Designing a minibinder against a Lutibacter HIRAN domain-containing protein

The target is a HIRAN domain-containing protein from Lutibacter.

Target sequence: MSGRIKFEDRVFYISVRGIRFENSDGSSRTEYLLKLKPNDKLELVKEPDNIFDKHAVKIVYEKNLQIGYVPKELSSIISEYLESGLRYEIKHLNISRAEIGYRLSCEFNLKFSKEI

Starting binder sequence: MEKELEKILKRLLKIADRSVEKYFPDYKYTVKDFEKMNLKELLKTIIEIDKMFEGDLFLYFSGNPNNRPDMKLVLKAIKKFKKEN

Here is the predicted structure of the unmutated complex.
């Protein structure tokens, strides 16, 4: 009975990575971020085929519009939580622009819990 | 093999250049710069640019199906380059 890991309810603070890169069709991820609304649904999608990080987790809008990645430092633990059977919610989505350079950032709370 | 890898690195660096928002004060490259570089310079350059992006560049390239086969070769070459330098 030892060796079984229990997953407790947990909140992760996520700063989306890779938002400044183009998608494969040449479109800007930052342009998609400017269109997001607070109620828009984001999904976490594992990318096991990523040869740099086998635990990579994509952050996706509308099924196939990737806006970025979970930070690499958190990808392994978040991958485990995605397999845990806990449900997740994305809360407090905040898209902000730096006053200098107009650089966008995207941050949110990722809450895993047994209940919706 | 060196010529093929140089072609791959130049292509990937051009993609990186297009993807930069031009708001990194340390980013000083042009496409012309990449075209003049030999393999050692290209490897040093893509490592430096990925470091500026805190690893996001290699993560980005490695997730894109269009770049995965090339990126496999590049990551192997980077590992060897870091051992030797």

All structures and binding changes here are computed rather than measured, and reflect how a structure prediction model judges each variant's interface.

My guess, going by the prediction, is that F58L weakens binding. In the starting design, F58 on the binder's fourth helix lies against target F52; with leucine there, the model cannot place the binder with confidence. The smaller side chain may give up ring-to-ring packing that this design relies on, and F58 stays.

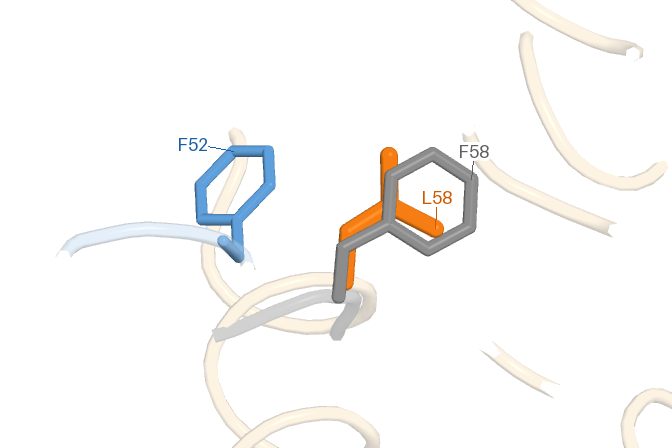
F58L beside target F52, with the old side chain in gray, the new one in orange and the target in blue. Throughout, dashed lines are the polar contacts of just the one model drawn; only those that persist from model to model count as bonds in the text.

With L59A installed, the design is predicted to be a far poorer binder. L59, also on helix 4, packs against target F52 and Y69 while its backbone hydrogen-bonds to target N50. The alanine variant has no reliable bound arrangement. Since alanine can still make a backbone bond, lost hydrophobic packing is the likelier cause.

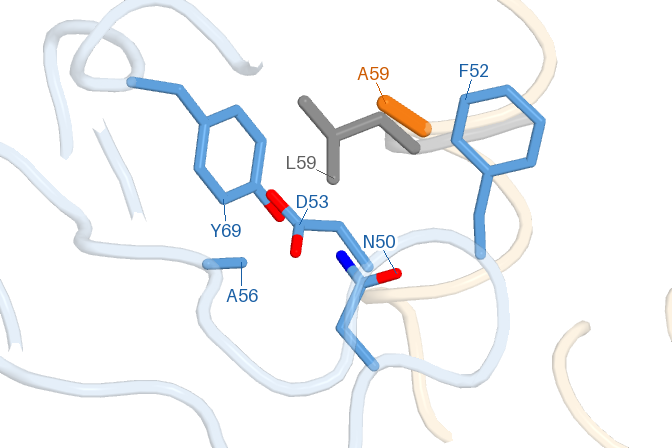
L59A with target N50, F52, D53, A56 and Y69.

Y23F: predicted binding holds about steady against the best design so far. Removing the hydroxyl from this helix 1 residue shifts its contact from target G101 to neighboring Y102 in the same loop. The exchange appears roughly even, and the mutation is not carried forward.

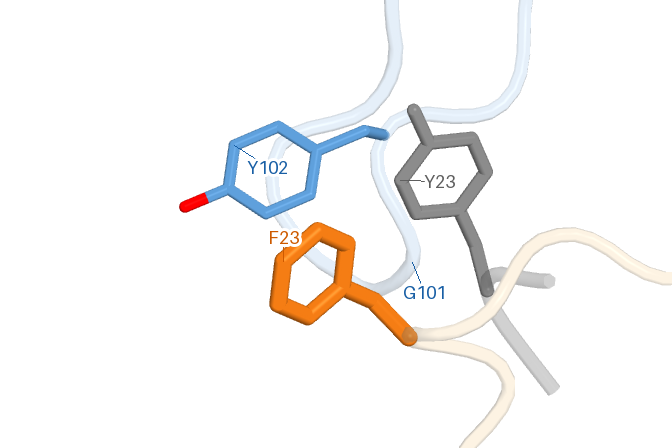
Y23F near target G101 and Y102.

L75Q likely disfavors complex formation, according to the model. L75 on binder helix 5 rests against target I51 and F52, and with glutamine the binder's placement becomes uncertain. A polar amide is presumably a poor partner for these hydrophobic loop residues.

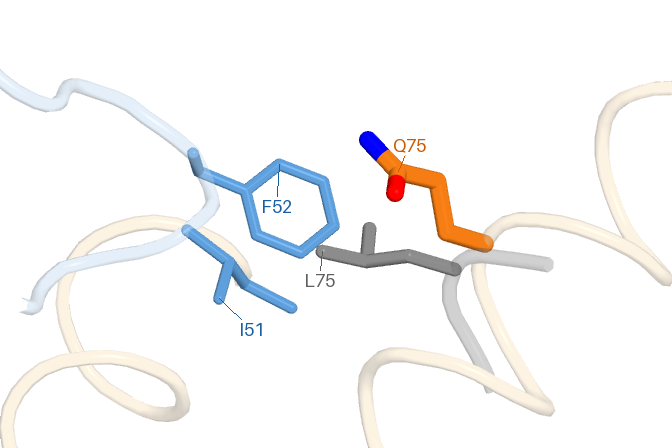
L75Q next to target I51 and F52.

My expectation is that L59Y weakens binding. Leucine fits against target F52 and Y69 with its backbone bonded to target N50, whereas tyrosine yields no convincing complex. Taken with the alanine result, this suggests a site that suits a medium-sized hydrophobic side chain better than a small one or a bulky ring.

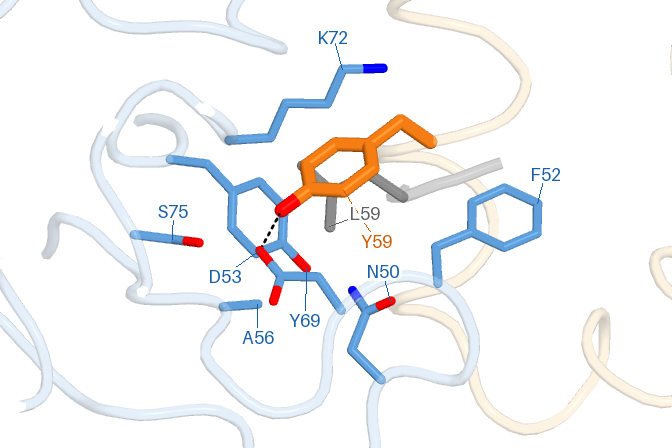
L59Y among target residues including N50, F52 and Y69.

With R68G in place, the design is expected to be an inferior binder. R68 on helix 5 lies along target D49 and hydrogen-bonds to its backbone, and the model is unsure where the glycine variant sits. Glycine removes a positive side chain from beside an acidic loop and may also loosen the helix; either could contribute.

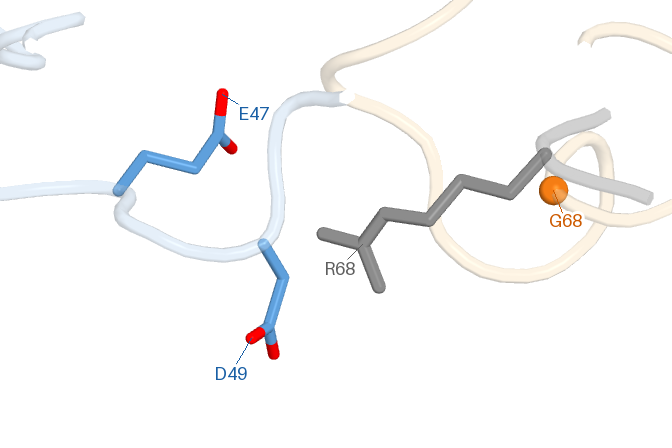
R68G laid onto the earlier design's pose, with target E47 and D49.

L5V: computed binding deteriorates relative to the best design so far. Neither leucine nor valine at this helix 1 position makes a lasting contact with the target, so the contacts do not explain the result. Valine's lower helix propensity is one possible cause.

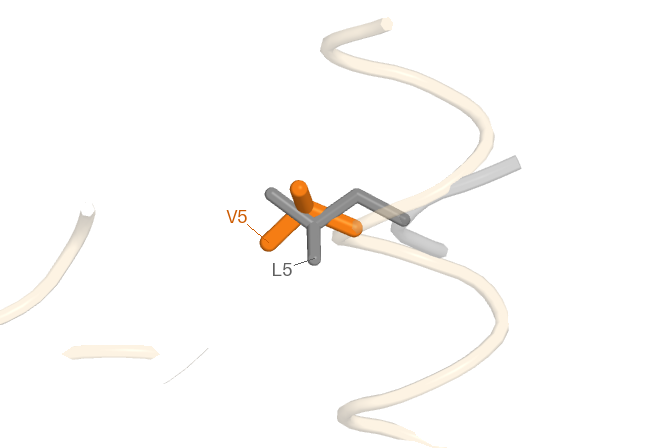
L5V, with no target residue close enough to be drawn.

G63R is predicted to strongly disfavor complex formation. G63 on helix 4 only grazes target E47, N50 and Y69, and arginine leaves the binder without a well-defined position. Glycine may let the helix approach so closely that a side chain has no room, even a positive one near an acidic residue.

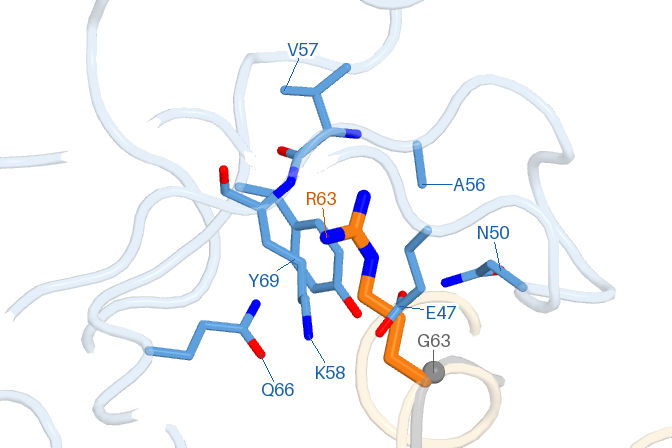
G63R laid onto the earlier design's pose, among target residues including E47, N50 and Y69.

My reading of the prediction is that D56E greatly weakens binding. D56 on helix 4 forms a salt bridge with target R17 and nestles against target R17, G18 and F21. Glutamate keeps the charge, yet no dependable complex emerges. Its extra methylene probably pushes the carboxylate out of a close fit, showing how a conservative mutation can be costly.

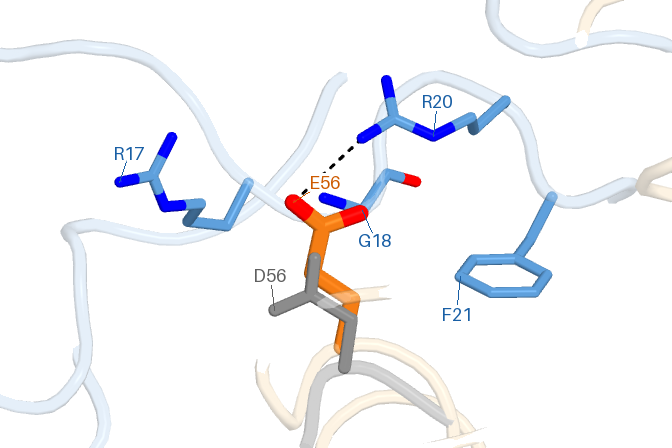
D56E with target R17, G18, R20 and F21.

With R18M installed, the design is modelled as a weaker binder. R18 on helix 1 makes a salt bridge with target E22, and the methionine variant cannot be positioned reliably. Methionine is long and flexible but neutral, which points to the charge as the useful feature.

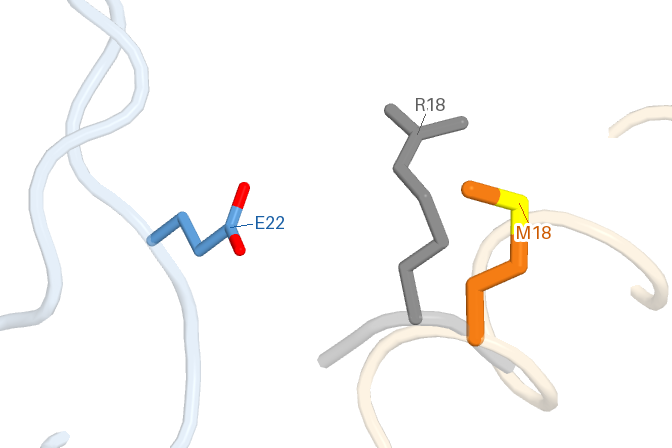
R18M beside target E22.

F58H: predicted binding falls sharply versus the best design so far, which is still the starting sequence. Phenylalanine's packing against target F52 gives way to an uncertain binding mode. Histidine is aromatic but more polar, and it fares worse than leucine did, so hydrophobicity seems to matter more here than having a ring.

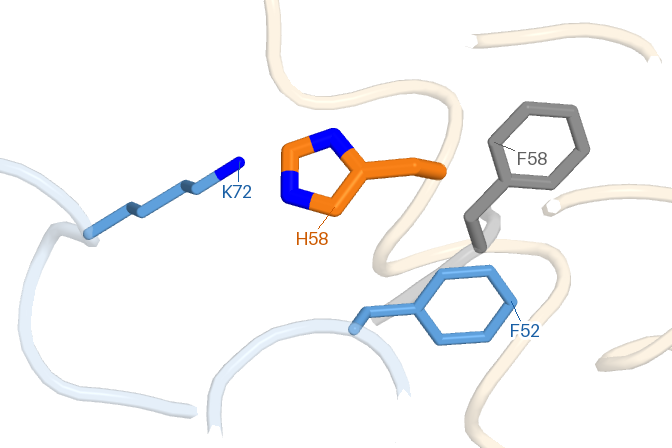
F58H with target F52 and K72.

D17Y strongly favors complex formation in the prediction, and this variant becomes the best design so far. Neither aspartate nor tyrosine at this helix 1 position touches the target consistently, but contacts change elsewhere. Binder S19 gains a hydrogen bond to the backbone of target R20, and binder D56 gains one to the backbone of target G18. Binder Y23 now packs against target R20, while binder E21 ceases to. The effect looks indirect, perhaps a small change in how helix 1 settles, though the contacts do not reveal how tyrosine would cause it.

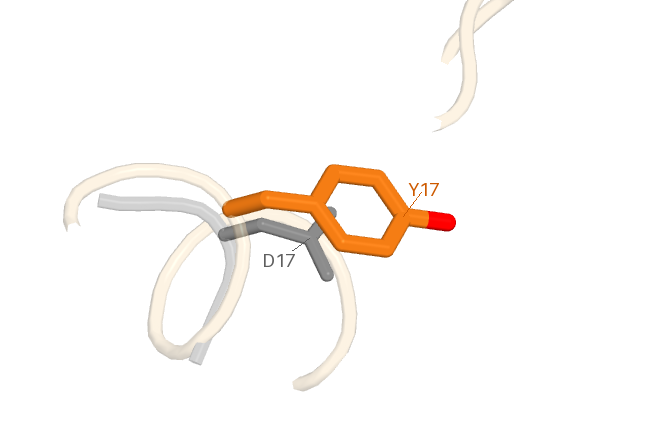
D17Y, with no target residue near enough to be shown.

My guess from the model is that F58E, made on the D17Y design, weakens binding greatly. Glutamate still lies against target F52, and binder R68 even gains a salt bridge with target E47. A retained contact need not be a favorable one: holding a charge against a hydrophobic ring probably costs more than the new bridge returns. F58 is kept.

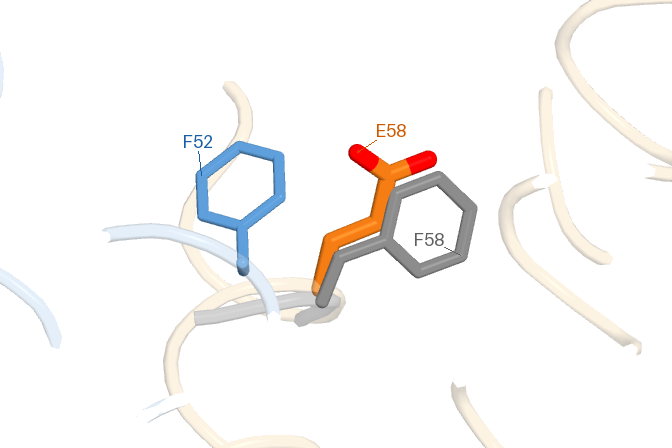
F58E against target F52.

With G63V installed, the design is expected to prove a much inferior binder. Where glycine just brushes target E47, N50 and Y69, valine leaves the model unable to settle on a complex. Both a long charged side chain and a short hydrophobic one have now fared badly here, supporting the idea that space is the constraint.

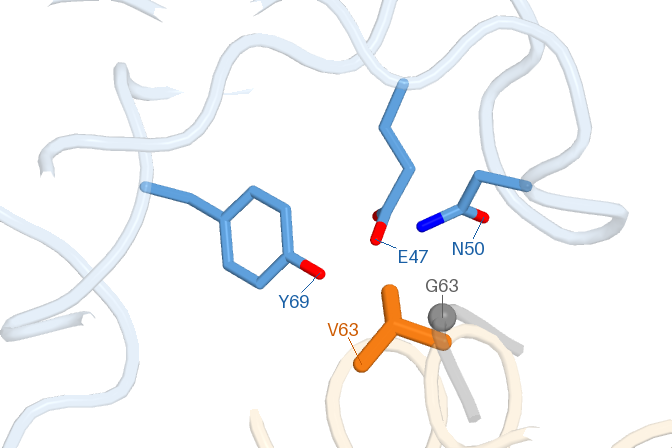
G63V with target E47, N50 and Y69.

Y60N: predicted binding improves over the best design so far, and the mutation is carried forward with D17Y. Tyrosine on helix 4 packs against target F21 and R29 and hydrogen-bonds to the backbone of target E22. Asparagine gives up that bond, keeps the F21 contact and hydrogen-bonds to R29. A compact amide may suit this partly polar spot better than a large ring does.

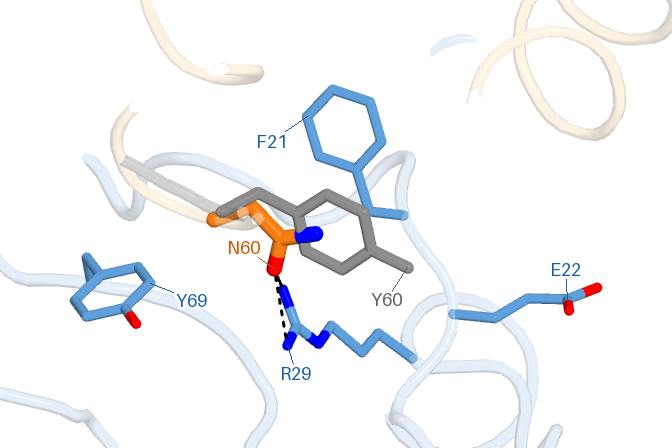
Y60N with target F21, E22, R29 and Y69.

F58L, now made alongside D17Y and Y60N, likely leaves complex formation about unchanged, as modelled. Leucine packs against target F52 as phenylalanine does, although binder D56 loses its hydrogen bond to the backbone of target G18. The mutation is not adopted. It was unfavorable in the starting design, so a better-supported interface may tolerate a smaller hydrophobic residue here: a mutation's effect depends on its background.

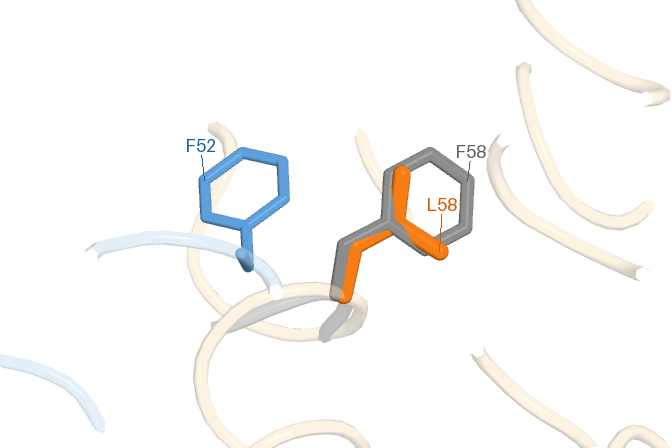
F58L beside target F52.

The best design overall carries D17Y and Y60N. It is predicted to bind far better than the starting design, and its interface is modelled with confidence.

Final binder sequence: MEKELEKILKRLLKIAYRSVEKYFPDYKYTVKDFEKMNLKELLKTIIEIDKMFEGDLFLNFSGNPNNRPDMKLVLKAIKKFKKEN

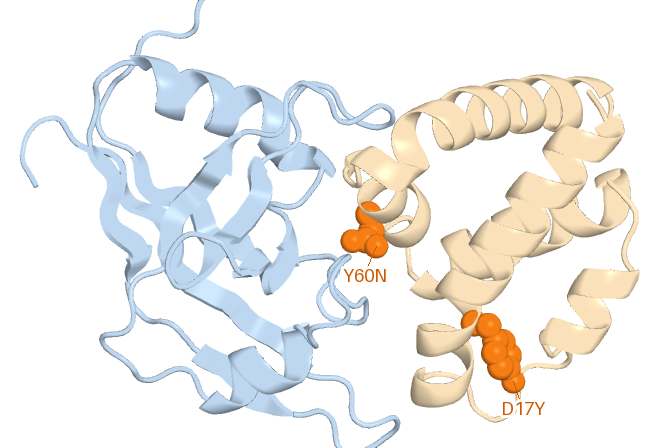
The whole final complex, with the target in pale blue, the binder in pale orange and the side chains that differ from the start as orange spheres.

The predictions favor a binder that engages two regions of this target. Around target I51, F52 and Y69, they favor hydrophobic side chains: leucine at binder positions 59 and 75, and phenylalanine at 58, where leucine is tolerated in the improved design. Binder S62 adds a backbone-to-backbone hydrogen bond with target I51, binder R68 pairs with target D49, and glycine at 63 appears to allow a close approach.

Around target R17 to E22, the predictions favor matched charges and well-placed hydrogen bonds. That means a short aspartate at binder position 56 for target R17, arginine at 18 for target E22, and asparagine at 60 for nearby target R29. Binder F53 and L57 cover target F21, and binder E54 pairs with target R17 and R103, though these positions are untested. Away from direct contact, tyrosine is preferred over aspartate at 17, and leucine over valine at 5.

The changes to avoid, on these predictions, are polar or charged side chains at 58 or 75, a much smaller or larger residue at 59, added bulk at 63, a longer acid at 56, and loss of the arginine at 18 or 68.